Q: The target is a CN hydrolase domain-containing protein from Thermoprotei, with this sequence: MEPGSSPSPVIDIGKAKIALSICFDIRFPELYRIYALSGAELIAIPSAWYRGPLKEETLSFLARSRAHENTIYIAIANQYSQDFTGRSMVIDPLGTIILDLGIGEKYVEYTIDVDYIYEVRKMLPVLELRKPHIYNKYMATKS

The starting minibinder is: MKDSSKKSVTFRVYQSKKAFKEIKKPKKRYKKRIKEVNENNDDDDDDEDVVKVAFVKEILSLLGFEVD

This is the structural model for those sequences.
Amino acid sequence: MEPGSSPSPVIDIGKAKIALSICFDIRFPELYRIYALSGAELIAIPSAWYRGPLKEETLSFLARSRAHENTIYIAIANQYSQDFTGRSMVIDPLGTIILDLGIGEKYVEYTIDVDYIYEVRKMLPVLELRKPHIYNKYMATKS
Amino acid sequence: MKDSSKKSVTFRVYQSKKAFKEIKKPKKRYKKRIKEVNENNDDDDDDEDVVKVAFVKEILSLLGFEVD
Repeated sequence: MEPGSSPSPVIDIGKAKIALSICFDIRFPELYRIYALSGAELIAIPSAWYRGPLKEETLSFLARSRAHENTIYIAIANQYSQDFTGRSMVIDPLGTIILDLGIGEKYVEYTIDVDYIYEVRKMLPVLELRKPHIYNKYMATKS
Repeated sequence: MKDSSKKSVTFRVYQSKKAFKEIKKPKKRYKKRIKEVNENNDDDDDDEDVVKVAFVKEILSLLGFEVD
């Protein structure tokens, strides 16, 4: 959304806690980690992602990685046009693409099971298993 | 409080130029509002946060989330 001084807020809508992100920021795992540690359960990304095999694969593996490593849903609403690839998708907390709209101008209503996040976290609690004191010490020497 | 064992949320997954035109106006208003808050030289950082929250809620509503 707005790069710069602070991350976008996580909004509690009762049924879910949602963060809004811009598509470029999907390249920054640190930012998505901040959203997840702030309680985000879904990150929504309205996007204009360019066409091309390398571009589409990059969007896919980045989004799947961000969802898996943070145990969150990711929803990408991507434009479809001469320049933009479409492939709007929803990705579950294991990194599985559970919706892919492919090409063409369209939309769908889609429902996610927010409780599934916590089922996955019971089995694979990656956020709790982090060792940030070690990471921060090592990253500080590399600045 | 309430015993809710199941949470689900429904929203729209858009792939449309028309939908992104609907997002443009709120985005322009947001950028203008943030600039106005900063130019008033007001030390209240909460004013910027209020504007950010309102903007994000508006975009989420356009994406079909039930906000508020």

A: All structures and binding outcomes here come from computation rather than experiment.

Q: The first variant makes Y14F, E48K, K52T and V53L in the binder. On the target, Y14 meets S88 and Y107, E48 grazes S5, K52 hydrogen-bonds to S6, and V53 touches P9 and I11. What happens?

A: Predicted affinity decreases. The complex cannot be modelled reliably, so no edit can be singled out, and the starting design remains the reference.

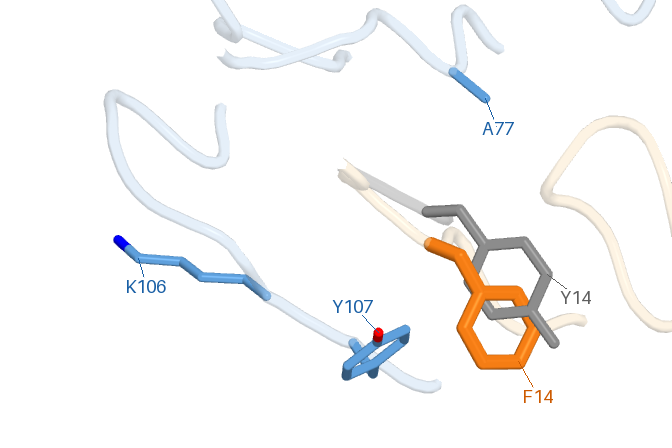
Y14F near target A77, K106 and Y107, with the old side chain gray, the new one orange and target residues blue. The close-ups each come from a single predicted structure, whose polar contacts are dashed; the discussion ignores those that don't recur across predictions.

Q: What about R12F and K52Y? R12 forms a salt bridge with target E109, and K52 meets target S6 and P9.

A: The pair is predicted to destabilize the complex. Both edits swap a positive charge for a ring, but the binder's placement is too uncertain to show which matters.

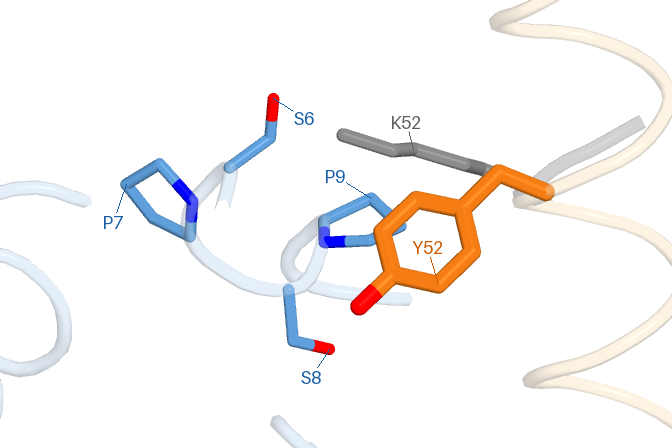
K52Y beside target S6, P7, S8 and P9.

Q: Next come K7R, F11L, S16G and F20M. On the target, K7 touches V114, F11 nestles among L42, A75, V90 and I112, S16 bonds to E105, and F20 covers P46, S47 and A77 to Q79.

A: Predicted affinity falls. R7 gains salt bridges to target E41 and D115, but L11's side chain reaches only V90, and M20 has no lasting contact. Losing the rings' hydrophobic burial probably outweighs the new charge pairs.

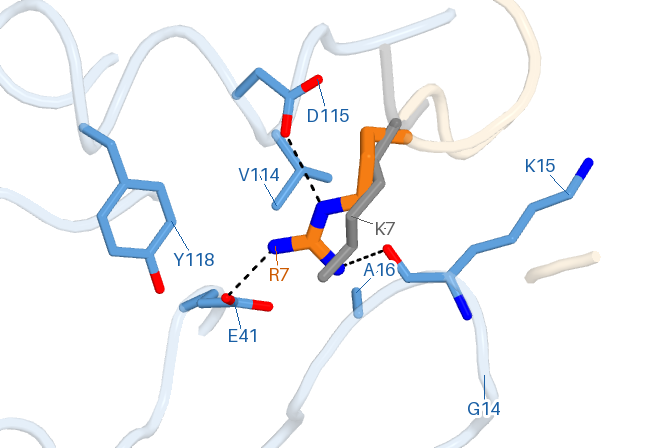
K7R near target K15, E41, V114 and D115.

Q: And K7G, R12L, Y14K and K21D? K7 meets target V114 and D115, R12 and Y14 both touch target Y107, and K21 makes no stable contact.

A: These are predicted to stabilize the complex and become the reference. G7 keeps the backbone bond to V114, L12 lies against Y107 and V108, K14 still touches Y107, and D21's backbone bonds to target Q79. R12's salt bridge appears dispensable, though the credit cannot be divided.

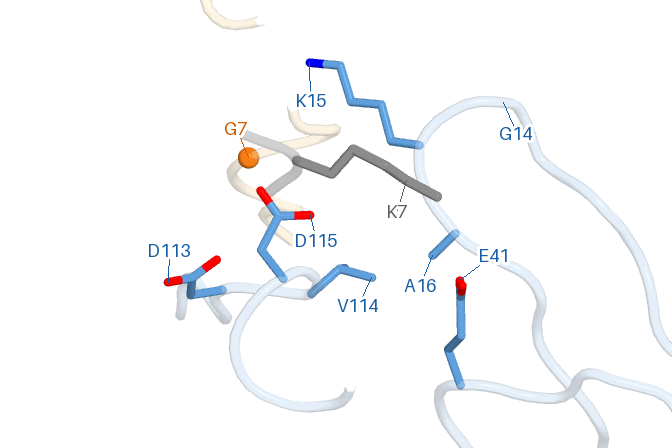
K7G near target D113, V114 and D115.

Q: How do F11Y, K57L, L60M and L63K fare? On the target, F11 contacts A75, V90 and I112, K57 touches I11, L60 meets I11 and I18, and L63 rests on P46.

A: Predicted affinity decreases sharply, and no dependable structure emerges. Bringing a hydroxyl and a charge to nonpolar surfaces may be the cost.

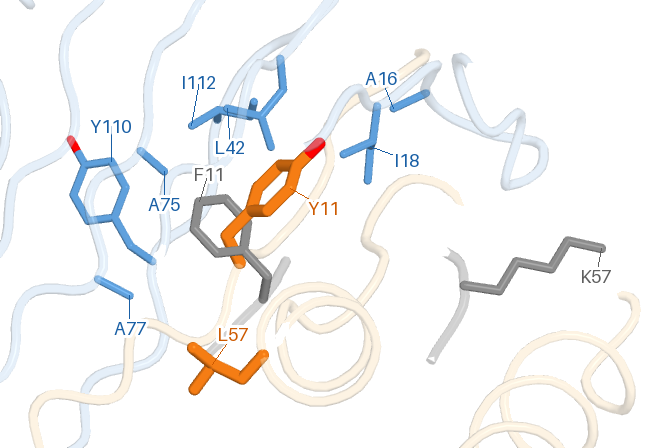
F11Y and K57L, with target residues including I18, L42, A75 and I112.

Q: Consider D21S and L60K. D21's backbone bonds to target Q79, and L60 lies against target I11 and I18.

A: They are predicted to destabilize the complex greatly. Neither new residue holds a contact. Lysine is the likelier cause, since burying its charge against isoleucines is unfavorable.

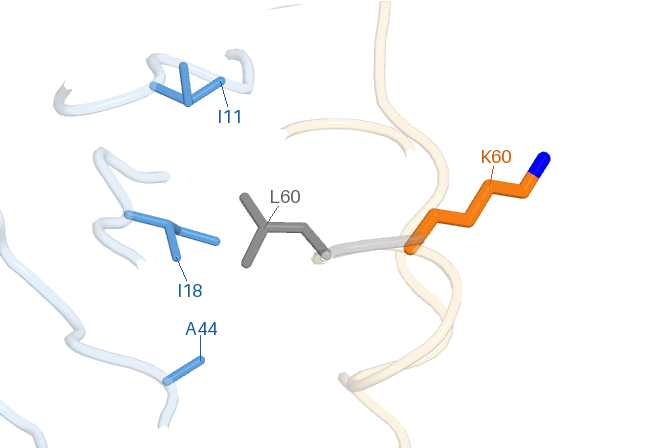
L60K near target I11, I18 and A44.

Q: What of V9L and K18T? V9, in the binder's strand, touches target K15, A16 and V114, while K18 only brushes target Q79.

A: Predicted affinity increases, and both edits join the reference. L9 reaches target I112 in place of V114, while T18 stays peripheral. Binder F11 also regains target L42, so the longer leucine plausibly fills this hydrophobic patch better.

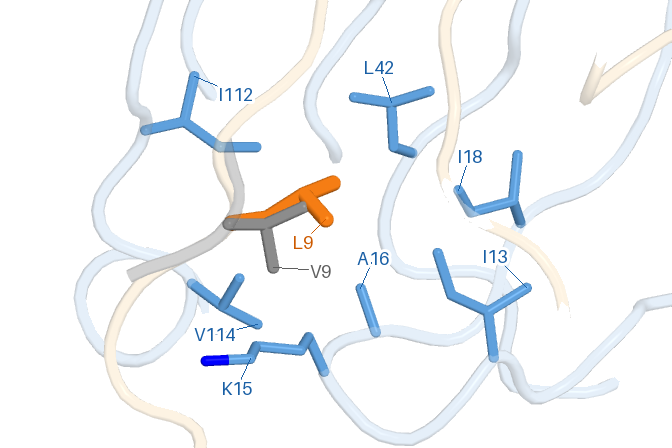
V9L among target K15, A16, I112 and V114.

Q: Now take K17L and I23V. K17's backbone bonds to target Q79, and I23 contacts target I22 and P46.

A: There is a large decrease in predicted affinity. L17 adds contact with target Y80, but V23 hardly reaches P46, and binder F20 loses target I22 and C23. Shortening residue 23 may loosen that cluster.

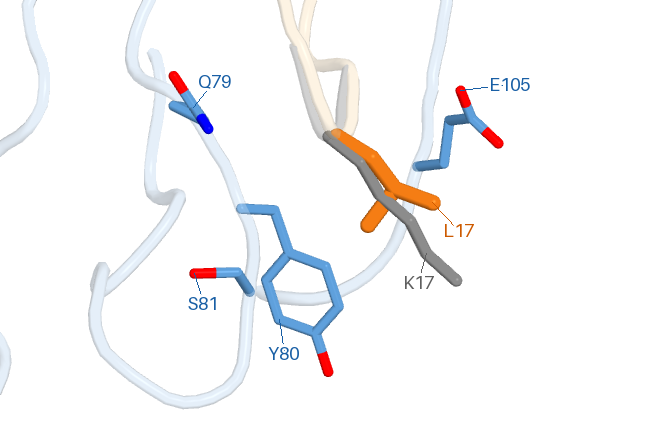
K17L near target Q79, Y80 and E105.

Q: And L12I with F20N? L12 spans target Y107 to E109, while F20 sits among target I22, C23, P46 to A48, and Q79.

A: This variant is predicted to destabilize the complex strongly. I12 retains only Y107, and N20 only a backbone bond to Q79. A small polar amide probably cannot replace the ring's broad surface.

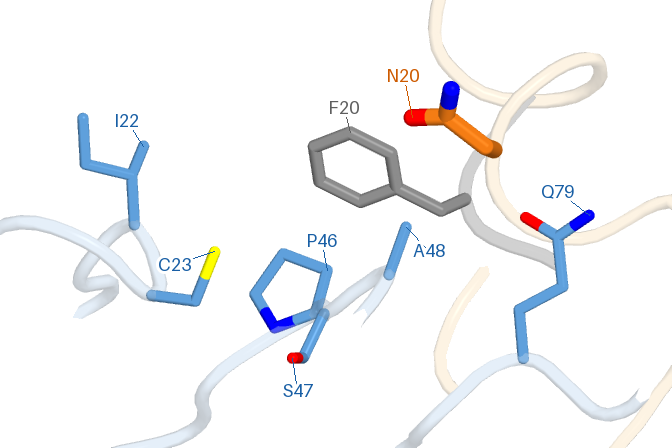
F20N among target I22, C23, P46 and Q79.

Q: What about L12Y, at that same site over target Y107 to E109, with I34M, where the isoleucine has no regular target contact?

A: Predicted affinity is essentially unchanged, so the reference stays. Y12 touches Y107 and hydrogen-bonds to E109, while M34 remains uninvolved. Position 12 seems to have room for a ring.

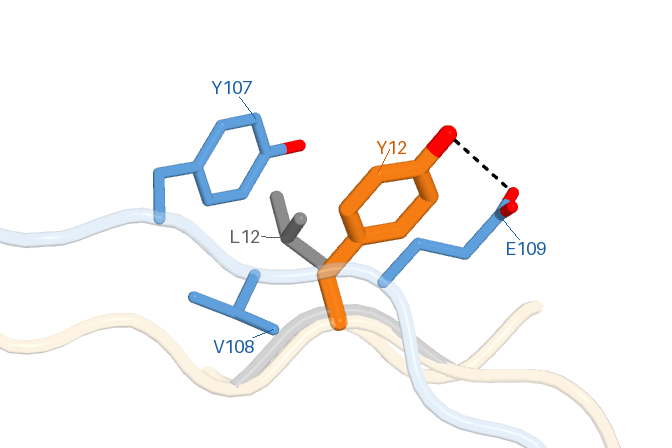
L12Y beside target Y107, V108 and E109.

Q: Another variant pairs L12F with Q15L. L12 again covers target Y107 to E109, and Q15 hydrogen-bonds to target R87, S88, G102, G104 and K106.

A: Predicted affinity decreases. F12 keeps Y107 and E109, much as tyrosine does. L15 fits into the site but keeps only the backbone bond to K106, so losing glutamine's hydrogen bonds is the likelier cause.

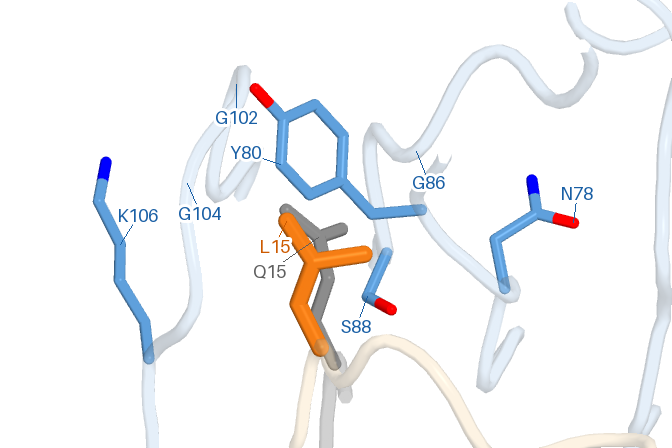
Q15L among target Y80, S88, G102, G104 and K106.

Q: Next are F11M, K17L, Y30K and I59V. On the target, F11 contacts L42, A75, V90 and I112, K17 bonds to Q79, and I59 touches L20; Y30 makes no consistent contact.

A: Marked destabilization is predicted, with no trustworthy binding arrangement. The cause is unresolved, though each variant replacing F11 has lost ground.

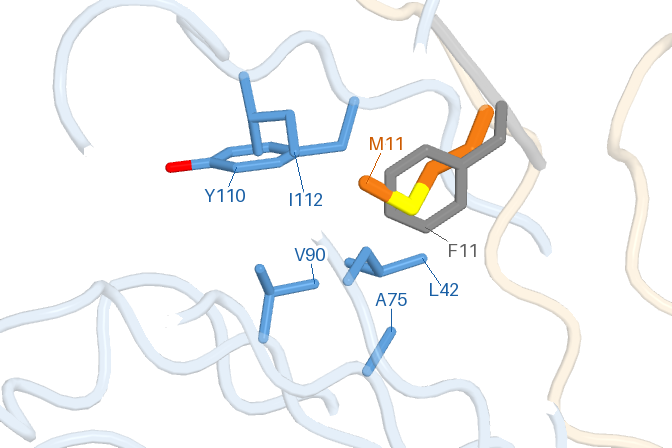
F11M among target L42, A75, V90 and I112.

Q: How about V13L and A19I? V13 touches target L99 and L101, and A19 offers just a backbone bond to target Q79.

A: Together they are predicted to stabilize the complex and are carried forward. L13 now meets target A77, S88 and L101, and I19 leans against A77 and Q79. The larger side chains probably fill space around A77.

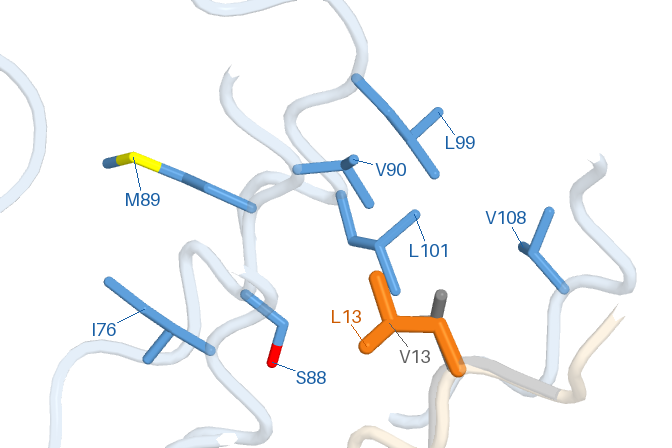
V13L near target S88, L99, L101 and V108.

Q: Then come Q15L, K17V, F65L and V67I. On the target, Q15 bonds to S88 and nearby backbone, K17 meets Q79 and E105, F65 covers I18, L42 and A44, and V67 touches I13.

A: Predicted affinity drops steeply. No convincing complex is obtained, so contacts cannot explain it, although removing Q15's amide is again a suspect.

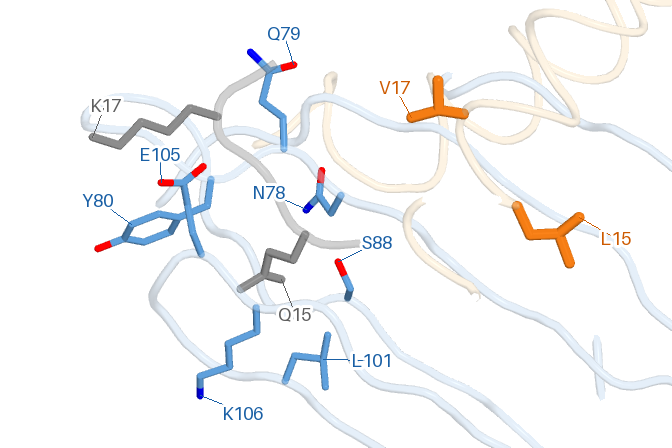
Q15L and K17V laid onto the earlier design's pose, near target Q79, Y80, S88 and E105.

Q: What do S8V and D49Y do? S8 skims target K15, T111, I112 and V114, and D49 has no persistent contact.

A: They leave predicted affinity about level and are not kept. V8 rests on T111 and Y49 on target P9, but these peripheral contacts apparently add little.

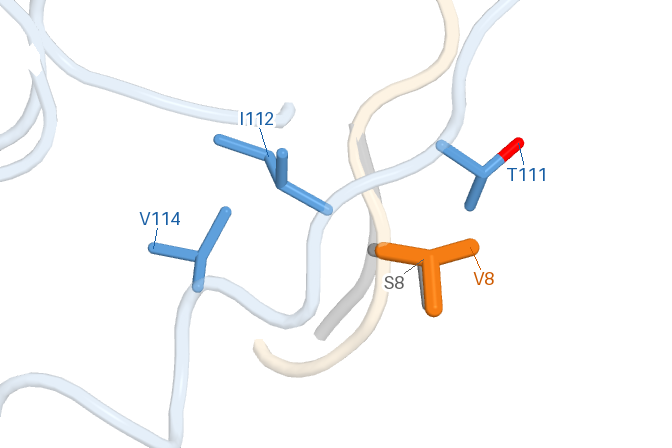
S8V near target T111, I112 and V114.

Q: Suppose S8V, at that lightly touching position, comes with K52E instead? K52 hydrogen-bonds to target S6 and lies against P9.

A: That combination is predicted to destabilize the complex. V8 again meets T111, while E52 keeps P9 but loses S6. Binder I19 also loses target A77, so the cost may not be purely local.

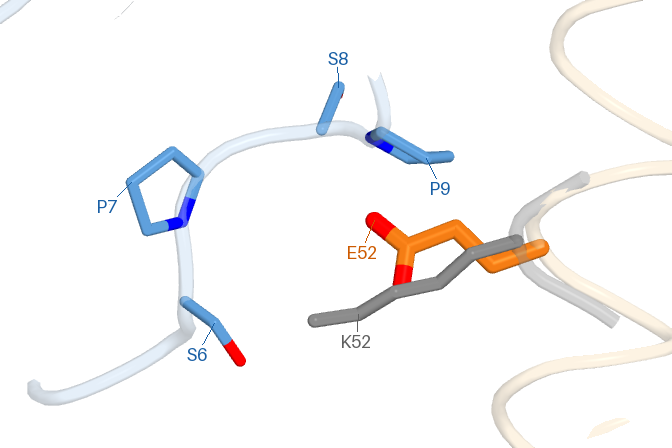
K52E beside target S6, P7, S8 and P9.

Q: And S8H with Q15I? S8 makes only glancing contacts around target T111, whereas Q15 bonds to target S88 and the surrounding backbone.

A: Predicted affinity decreases greatly. H8 touches target T111 and D113. I15 makes broad contact but, like leucine, has no side-chain hydrogen bonds, probably leaving target backbone groups without partners.

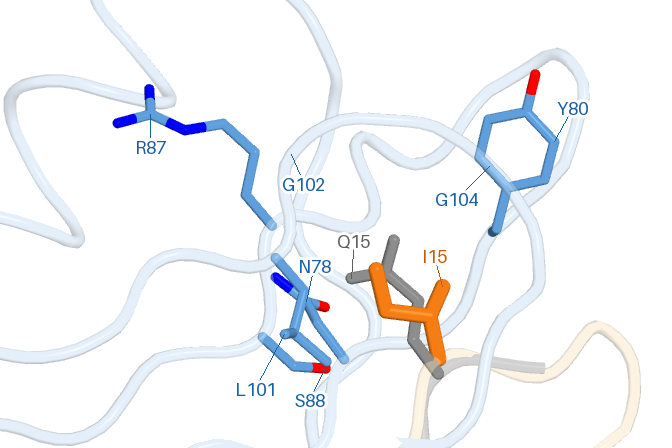
Q15I among target R87, S88, G102 and G104.

Q: What about D49Y with K52E? D49 stays clear of the target, and K52 meets target S6 and P9.

A: The predicted stability hardly changes, and the reference stands. Y49 grazes P9, and E52 again loses S6. Those hydrogen bonds therefore seem nonessential, and the contacts do not clearly explain why K52E fares worse alongside S8V.

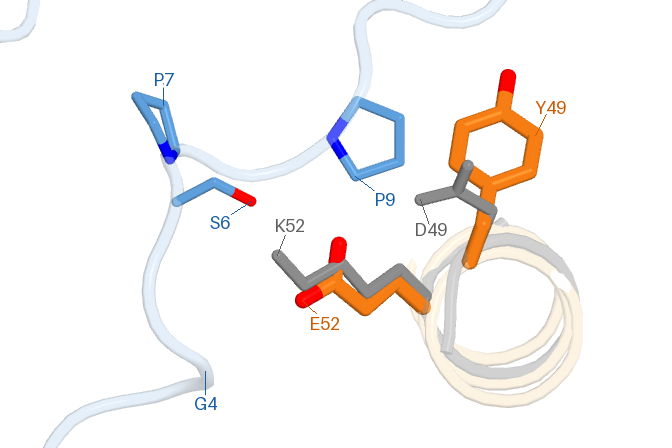
K52E and D49Y near target G4, S6, P7 and P9.

Q: Which design is best overall?

A: The one carrying K7G, V9L, R12L, V13L, Y14K, K18T, A19I and K21D. Its interface is modelled confidently, and its predicted affinity is far above the start's.

Its sequence is: MKDSSKGSLTFLLKQSKTIFDEIKKPKKRYKKRIKEVNENNDDDDDDEDVVKVAFVKEILSLLGFEVD

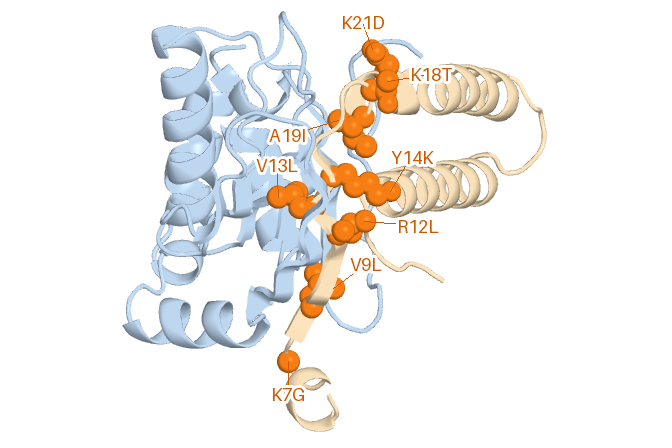
The final complex, with the target pale blue, the binder pale orange and side chains that differ from the start as orange spheres.

Q: What does this target want from a binder?

A: The predictions favor a strand that pairs its backbone with target K106 to V114. Along it, they favor leucine at binder positions 9 and 13, phenylalanine at 11, and glutamine at 15 to hydrogen-bond with target S88 and nearby backbone. Position 12 accepts leucine or tyrosine.

In the binder's first helix, they favor I19 against target A77, with F20 and I23 over target I22 and P46. The second helix and tail cover target P9, I11, I18 and L20 with hydrophobic residues such as V56, I59, L60 and F65.

They disfavor replacing the rings at 11 and 20, putting a nonpolar residue at 15, or placing a charge at 60. Because every variant combines edits, these preferences remain inferences.